Biochemist: Which surface of the target does the binder cover?

Structural biologist: A patch of helices and adjoining loops on an HTH cro/C1-type domain-containing protein from Clostridia. Every structure here is computed, and each effect comes from a model's assessment of the interface rather than a measurement.

Biochemist: The target sequence is MKNRIAEYRKKAGMSQDQLSKKIGISRPYLSDIERGIKIPGAIIVKKICNILKTNFEALFFTEDVHYSEHILLKTAGRER

The starting antibody Fv is VH: QVQLQQSGTELKKPGASVKISCKATGYTFTNVSYEWIKQRPGHGLEWIGEILLKDGETNYNENFKGKATFTANTSSNTVYMQLSSLTSEDSAVYYCARLDIPDDSNYWGQGTLVTVSA VL: DIVMTQSQKFMSTSVGDRVSVTCKASQNVFIFLAWYQEKPGQSPKTLIYSTSKRHSGVPDRFTGSASGTDFTLTITNVQSEDLAEYFCQQRLELPYTFGGGTKLEIK

Here is the predicted structure of the unmutated complex.
């Protein structure tokens, strides 16, 4: 799940260690979230938004699951 | 392996209070949330609210503020919901559910029937 | 409050069939949607969370998908034990509201 958490974290002057401690999760798990490997639950997302003083739409390049995912799959399928 | 055992059926009169327990057995993480859900025939499912065990934070559905109050006893792995000023509209099956933070996956208790009648 | 609508209250199918249960959110809930199964005489069980992730022990014949605010639980190779009521729930904003449910009957 693509997101801008790392971008907003760095703008706030925070390390992964600092943010993960404030959220109450492990640093490796935060790293997986930032890289889009893991999908965080709603409680974790709300904490991230509150700490980084932003909202879900700003952090997550949330695309229409069918429309946006379909477009992304077409683009990815043409990568060589 | 987490199992949630709720307290038994409650028969109450209008104006009374009731306290429902939800005990977790098996492995228990401290970074969890407990949620409460009301089910009445013909009215579907209503989310009542949650209690986060790590810091005791509670969040209530506005419709249940003043009706429901959550507490926890961490030494016994038990959470409670108290319903006050009971009316016939409070007659329902009440579920607790446990969410392991950081994901949205949860486990449900067996439910507690509360009947309010004169 | 976000309203979750399951327009199909009842569905009938046969063992081996493919069936889709739908749920519509009144506003964008992104990925934060869960599906629950309530079999007769039993408490609800979590089937799907985060739109498409199967809960532990859920067979892979249950799949979740979405298009915008339209969410779908698809059951392939329907089994007799799939006789249940299916509920969606949005988990983005408090209160975490449920759909009205869809009762699946197996012929």
């Amino acid at each position: 799940m693509k997101n801008r958490i790392a971008e907003y974290r760095k703008k706030a002057g925070m390390s992964q260690d600092q943010l993960s401690k404030k959220i109450g999760i492990s640093r490796p798990y935060l790293s997986d979230i930032e890289r889009g490997i893991k999908i965080p639950g709603a409680i974790i997302v709300k904490k991230i938004c509150n700490i980084l003083k932003t909202n879900f739409e700003a952090l997550f390049f949330t695309e229409d699951v069918h429309y946006s995912e379909h477009i992304l799959l077409k683009t990815a399928g043409r990568e060589r | 392996q987490v199992q949630l055992q709720q307290s038994g059926t409650e028969l109450k009169k209008p104006g009374a209070s009731v306290k429902i327990s939800c005990k977790a057995t098996g492995y228990t993480f401290t970074n969890v949330s407990y949620e409460w859900i009301k089910q009445r025939p013909g009215h579907g499912l209503e989310w009542i609210g949650e209690i986060l065990l790590k810091d005791g934070e509670t969040n209530y559905n506005e419709n249940f503020k003043g009706k429901a109050t959550f507490t926890a006893n961490t030494s016994s792995n038990t959470v409670y919901m108290q319903l006050s000023s009971l009316t016939s509209e409070d007659s329902a099956v009440y579920y607790c559910a446990r969410l392991d933070i950081p994901d949205d996956s949860n486990y449900w208790g067996q439910g507690t029937l509360v009947t309010v009648s004169a | 409050d976000i309203v979750m609508t399951q327009s199909q209250k009842f569905m009938s199918t046969s063992v081996g069939d493919r069936v889709s249960v739908t749920c519509k959110a009144s506003q964008n809930v992104f990925i934060f949607l869960a599906w629950y199964q309530e079999k007769p005489g039993q408490s609800p069980k979590t089937l799907i969370y985060s739109t498409s992730k199967r809960h532990s022990g859920v067979p892979d014949r249950f799949t979740g998908s979405a298009s915008g605010t339209d969410f779908t639980l698809t059951i392939t190779n329907v089994q007799s034990e799939d006789l249940a009521e299916y509920f969606c729930q949005q988990r983005l904003e408090l209160p975490y509201t449920f759909g009205g449910g869809t009762k699946l009957e197996i012929k």

Numbering is sequential along each chain. Binder residues carry VH or VL, and the rest are the target's. The template is the best design so far, and each new design is made from it.

Take VH proline 102 to alanine, in CDR-H3. Is predicted binding up, down or flat?

Structural biologist: The starting design has no reliable pose, so the proline has no known contacts. Predicted binding is flat. The variant is just as unsettled, and the template stays.

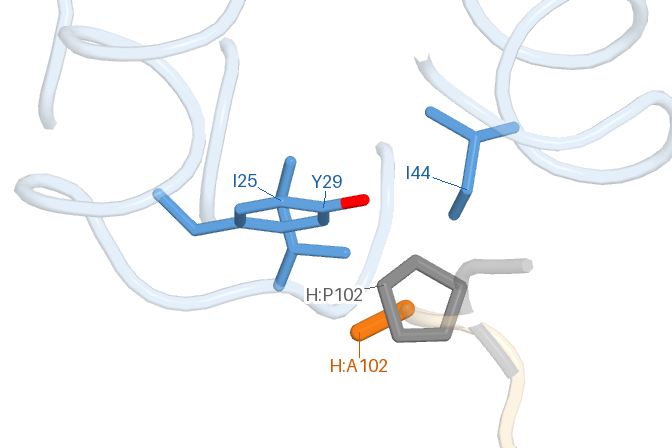
VH proline 102 to alanine near Ile25, Tyr29 and Ile44, with the old side chain gray, the new one orange and target residues blue. These views use one predicted model apiece and draw its polar contacts as dashes; only those that persist from model to model count as bonds in the text.

Biochemist: Do VL phenylalanine 30 to aspartate and VL leucine 94 to isoleucine improve on the template?

Structural biologist: Neither original residue has an assignable partner. The pair is a predicted step backward and is dropped. With the pose still uncertain, I can't blame either mutation.

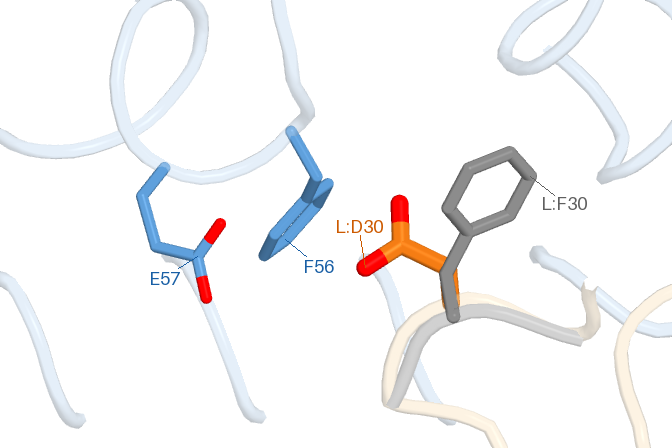
VL phenylalanine 30 to aspartate near Phe56 and Glu57, with the old binder laid onto the new pose.

Biochemist: Does VH serine 33 to threonine, in CDR-H1, favour or disfavour the complex?

Structural biologist: The serine's contacts are unknown too. The model disfavours the mutation, so serine stays. Threonine adds a methyl group, but no dependable pose shows why that matters.

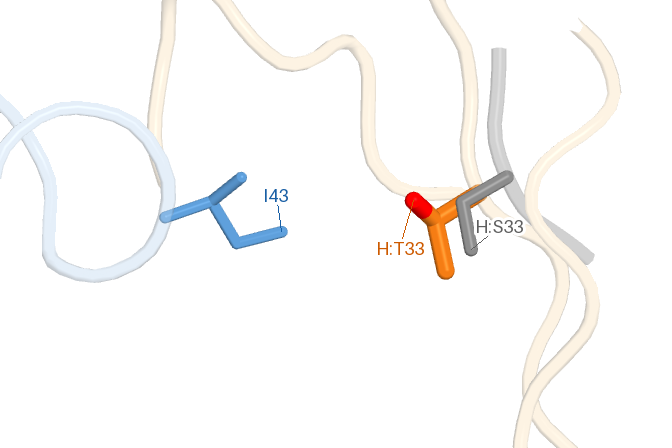
VH serine 33 to threonine, with Ile43.

Biochemist: Suppose I keep only variants expected to bind better. Does VH glutamate 50 to glutamine qualify?

Structural biologist: This CDR-H2 glutamate has no established partner. The variant doesn't qualify, as predicted binding falls. A negative charge is gone, but the complex remains too uncertain to explain the loss.

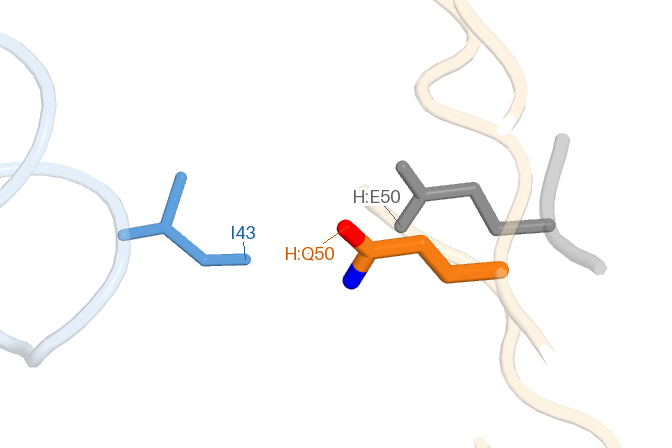
VH glutamate 50 to glutamine, with Ile43.

Biochemist: Which way do VL phenylalanine 30 to histidine and VL leucine 92 to phenylalanine push binding?

Structural biologist: These sit in CDR-L1 and CDR-L3, with no defined contacts beforehand. Predicted binding moves upward, and this becomes the template. A credible pose appears, with VL His30 against Phe56 and Glu57, hydrogen-bonding to the latter, and VL Phe92 also against Phe56. Histidine offers both a flat ring and a hydrogen-bond donor, which plausibly suits that aromatic and acidic pair, though the two mutations share the credit.

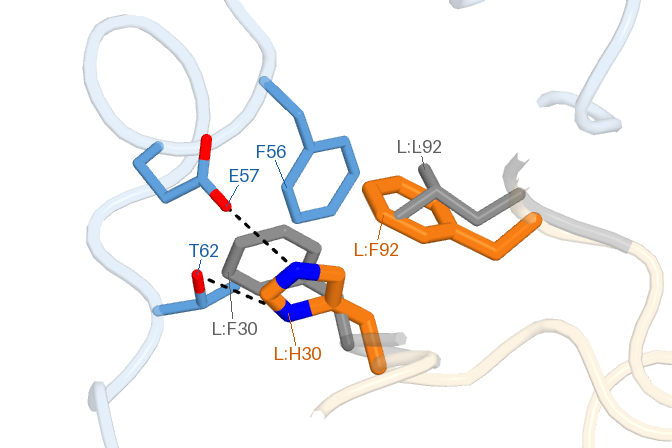
VL phenylalanine 30 to histidine and VL leucine 92 to phenylalanine, with Phe56, Glu57 and Thr62.

Biochemist: Does VL phenylalanine 32 to asparagine gain or lose affinity?

Structural biologist: That CDR-L1 ring rests on Gly41, Ala42, Val45 and Phe56. The variant loses a great deal of predicted affinity and is discarded. The pose dissolves, probably because a small polar amide cannot cover such a nonpolar patch.

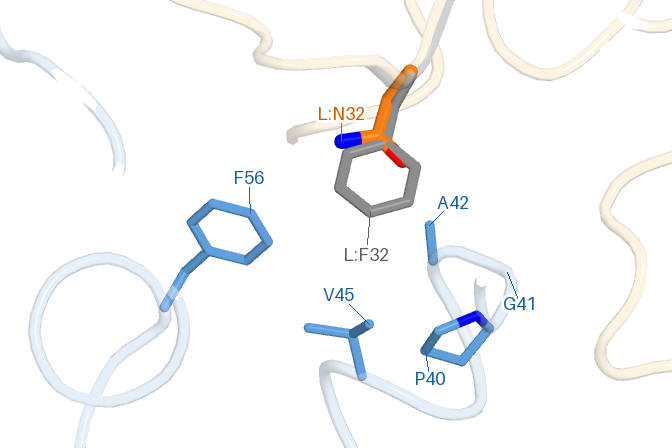
VL phenylalanine 32 to asparagine, laid onto the earlier pose, with Gly41, Ala42, Val45 and Phe56.

Biochemist: VL tyrosine 96 to leucine, in CDR-L3: up, down or flat?

Structural biologist: The tyrosine only grazes Lys46. Predicted binding is flat, so the template stands. The pose shifts and leucine finds no lasting partner, suggesting that the original contact contributes little.

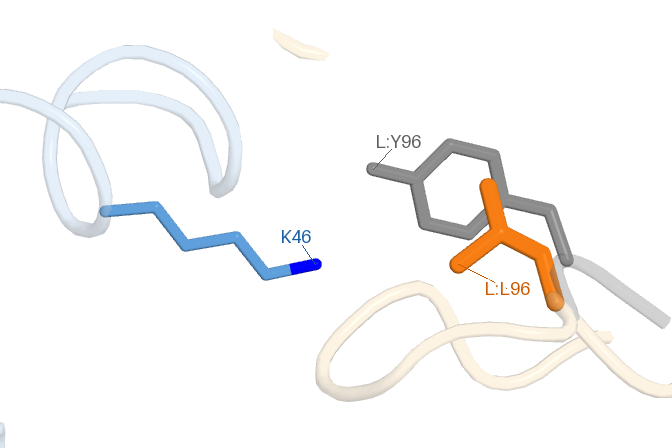
VL tyrosine 96 to leucine, with Lys46.

Biochemist: Is VL phenylalanine 32 to tyrosine an improvement?

Structural biologist: This is again the ring covering Gly41, Ala42, Val45 and Phe56. Tyrosine is a large predicted step backward, with no trustworthy pose, so phenylalanine stays. The patch may have neither room nor a partner for the hydroxyl. Together with asparagine, this suggests it needs a wholly nonpolar side chain.

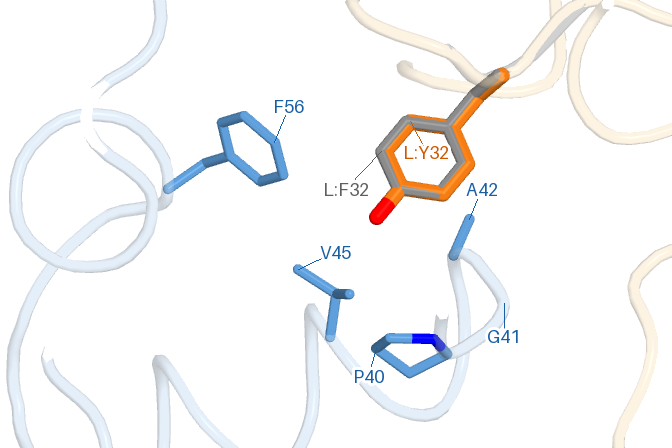
VL phenylalanine 32 to tyrosine, laid onto the earlier pose, with Gly41, Ala42, Val45 and Phe56.

Biochemist: Is complex formation favoured or disfavoured by VH asparagine 106 to valine?

Structural biologist: This CDR-H3 asparagine makes no consistent target contact. The mutation is strongly favoured in the prediction and enters the template. Valine makes no steady contact either, but the pose moves. The VL Phe92 backbone gains a hydrogen bond to Lys46, while its ring leaves Phe56 and VH Leu99 leaves Ile43. Valine may reshape the loop, though the contacts alone don't explain so large a gain.

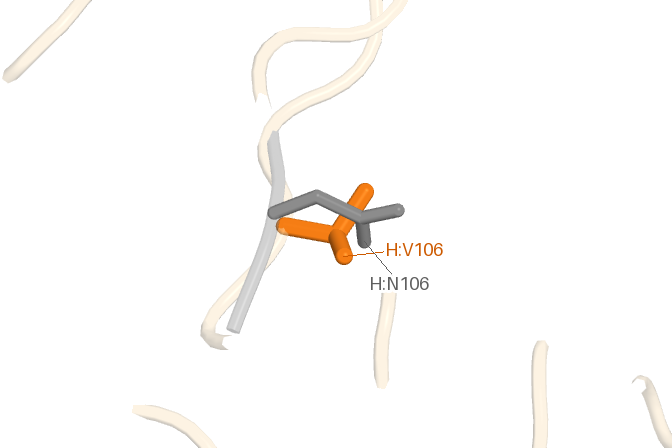
VH asparagine 106 to valine, with the old binder laid onto the new pose and no target residue close enough to draw.

Biochemist: Does VH proline 102 to aspartate qualify as a better binder?

Structural biologist: In this template the proline lies against Tyr29, and its backbone hydrogen-bonds to Tyr29 and the Gly41 backbone. Aspartate doesn't qualify, since predicted binding drops steeply and the pose is lost. Proline's ring probably supplies nonpolar contact and holds the backbone ready for those bonds. Alanine's earlier neutrality comes from a design with no settled pose to lose.

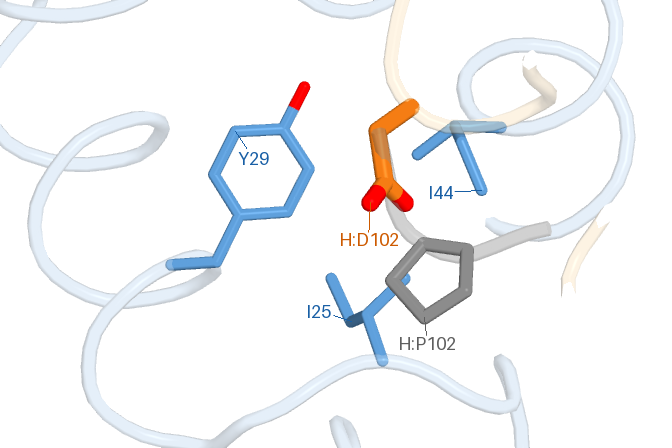
VH proline 102 to aspartate, with Ile25, Tyr29 and Ile44.

Biochemist: In which direction does VH proline 102 to asparagine push binding?

Structural biologist: It replaces the same contacts with Tyr29 and Gly41. Predicted binding goes far downward, so proline remains. The backbone bond to Tyr29 survives, but the packing and the Gly41 bond go. As the pose shifts, VL Phe92 trades its Lys46 bond for Phe56. Asparagine is neutral, so charge alone is unlikely to explain aspartate's result.

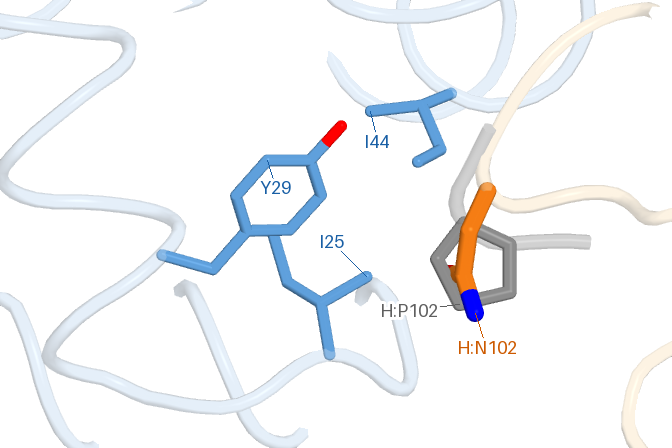
VH proline 102 to asparagine, with Ile25, Tyr29 and Ile44.

Biochemist: Is affinity gained or lost with VH glutamate 50 to leucine plus VH proline 102 to tryptophan?

Structural biologist: The glutamate brushes Ile43, and the proline engages Tyr29 and Gly41. Much predicted affinity is lost, and neither mutation is kept. Leucine still brushes Ile43, while tryptophan merely skims Ser26 and Tyr29. In the shifted pose VL Phe92 regains Phe56, but VH Ile101 leaves Ile43 and VH Asp104 loses its hydrogen bond to the Ala42 backbone. Tryptophan's bulk may displace CDR-H3, though its effect isn't isolated.

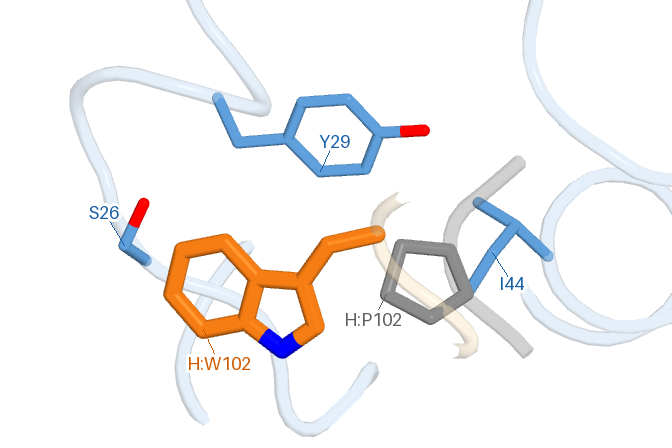
VH proline 102 to tryptophan, with Ser26, Tyr29 and Ile44.

Biochemist: Up, down or flat after VL arginine 91 to leucine?

Structural biologist: This CDR-L3 arginine lightly touches Ala42. Predicted binding is up, giving a new template. Leucine touches Ala42 just as lightly, but the pose adjusts and VL Phe92 now packs against Lys46. Removing a positive charge may ease the loop's approach to that lysine.

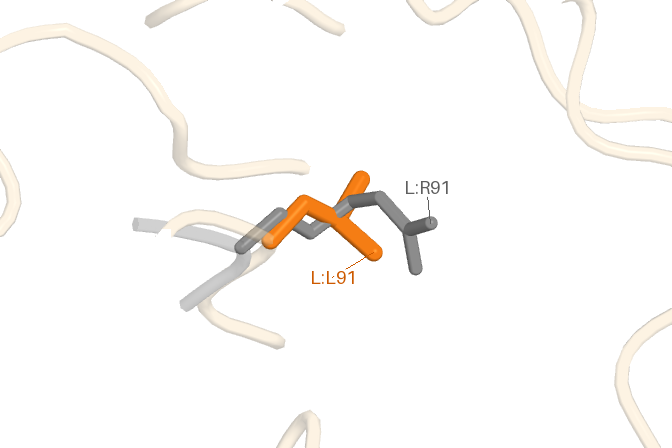
VL arginine 91 to leucine, with no target residue close enough to draw.

Biochemist: Do VL asparagine 28 to glycine and VL isoleucine 31 to methionine improve things?

Structural biologist: In CDR-L1, the asparagine grazes Glu57 and the isoleucine sits against Met1. The pair is a step backward in the model and is set aside. Methionine reaches Met1, Ile39 and Phe56, while glycine has no steady partner. Both could loosen the loop, so wider contact need not mean a better fit.

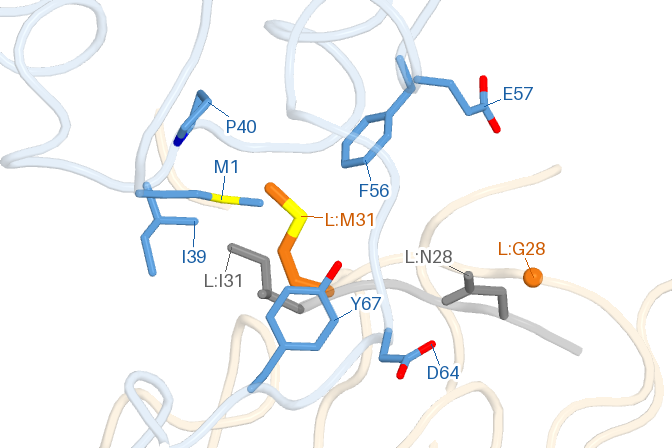
VL isoleucine 31 to methionine and VL asparagine 28 to glycine, with Met1, Ile39, Phe56 and Glu57.

Biochemist: Does VL serine 50 to glycine favour or disfavour the complex?

Structural biologist: This CDR-L2 serine just reaches Ile39. The prediction disfavours glycine, so serine stays. That contact disappears, and VL Lys53 also comes off Ile39, hinting that serine helps hold the loop in place.

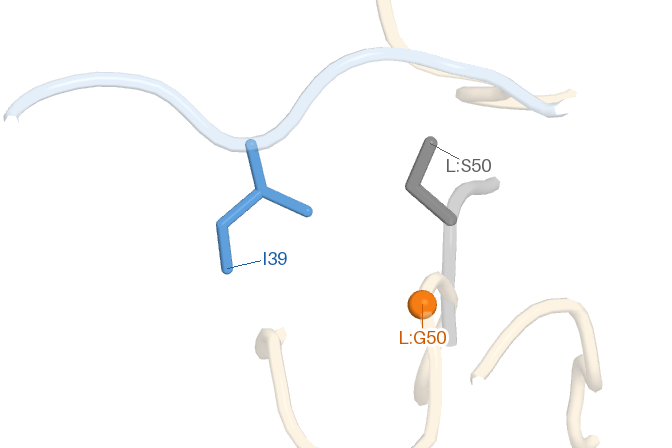
VL serine 50 to glycine, with Ile39.

Biochemist: With VL Leu91 in place, does VH proline 102 to aspartate qualify as a gain?

Structural biologist: The proline still packs against Tyr29, with backbone bonds to Tyr29 and Gly41. Aspartate doesn't qualify, as predicted binding plunges and the pose is again lost. The template keeps proline, which the improved VL apparently cannot do without.

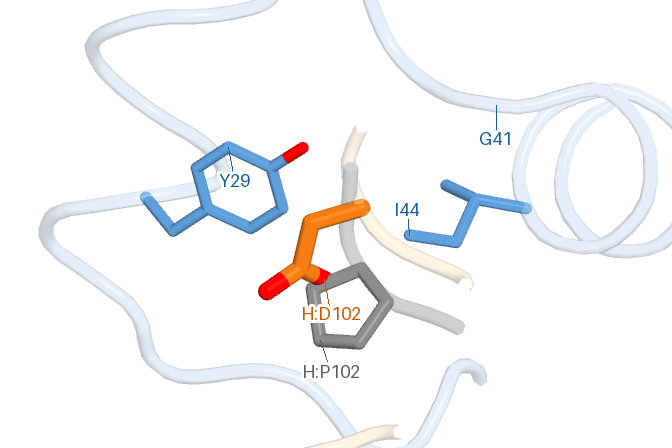
VH proline 102 to aspartate, with Tyr29, Gly41 and Ile44.

Biochemist: Which way does VL phenylalanine 92 to leucine, the starting residue, push binding?

Structural biologist: The phenylalanine packs against Lys46 and hydrogen-bonds to it through the backbone. Predicted binding moves upward, and this becomes the template. Leucine keeps the bond without the packing, so the backbone seems to matter more than the ring. That hints that VL His30 drives the earlier paired gain, though the surroundings differ now.

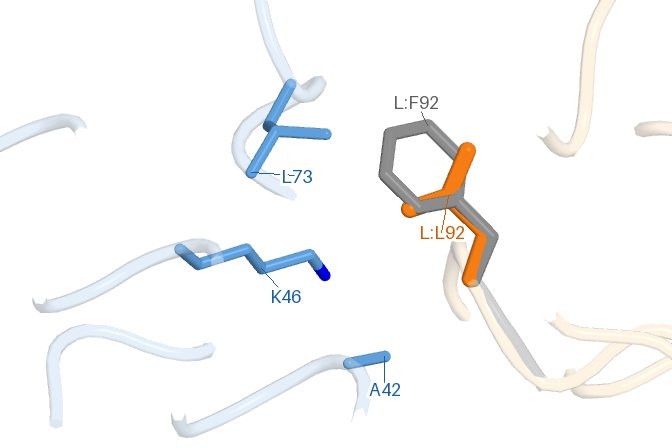
VL phenylalanine 92 to leucine, with Ala42, Lys46 and Leu73, and the old binder laid onto the new pose.

Biochemist: Which design is best overall?

Structural biologist: That one, with a confidently modelled interface and far better predicted binding than the start. It carries VH asparagine 106 to valine, VL phenylalanine 30 to histidine and VL arginine 91 to leucine.

Its sequence is VH: QVQLQQSGTELKKPGASVKISCKATGYTFTNVSYEWIKQRPGHGLEWIGEILLKDGETNYNENFKGKATFTANTSSNTVYMQLSSLTSEDSAVYYCARLDIPDDSVYWGQGTLVTVSA VL: DIVMTQSQKFMSTSVGDRVSVTCKASQNVHIFLAWYQEKPGQSPKTLIYSTSKRHSGVPDRFTGSASGTDFTLTITNVQSEDLAEYFCQQLLELPYTFGGGTKLEIK

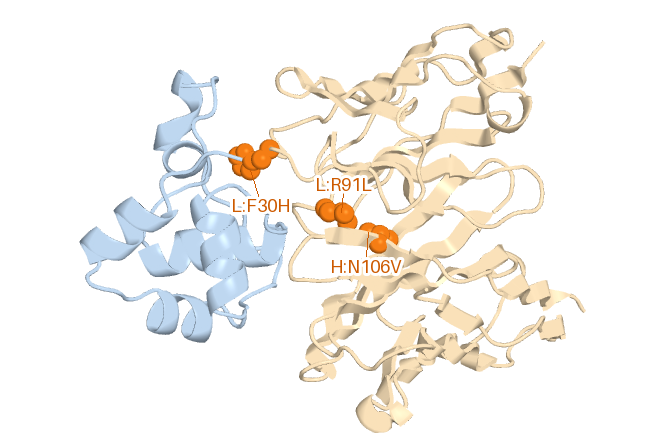
The final complex, with the target pale blue, the binder pale orange and side chains that differ from the start as orange spheres.

Biochemist: So what does this target want from a binder?

Structural biologist: The predictions favour nonpolar packing combined with hydrogen bonds involving backbone. VH Pro102 engages Tyr29 and Gly41, flanked by hydrophobic VH Ile101 on Ile43 and Ile44, and by VH Asp104, which lies on Gly41 and bonds to the Ala42 backbone. VL Phe32 covers Gly41, Ala42, Val45 and Phe56. VL His30 adds a ring against Phe56, VL Ile31 meets Met1 and Phe56, and the VL Leu92 backbone bonds to Lys46. Nonpolar VH Val106 and VL Leu91 appear to help indirectly.

The predictions argue against polar groups at VL 32, even one hydroxyl, against polar and probably bulky replacements for VH Pro102, and against arginine at VL 91 or glycine at VL 50.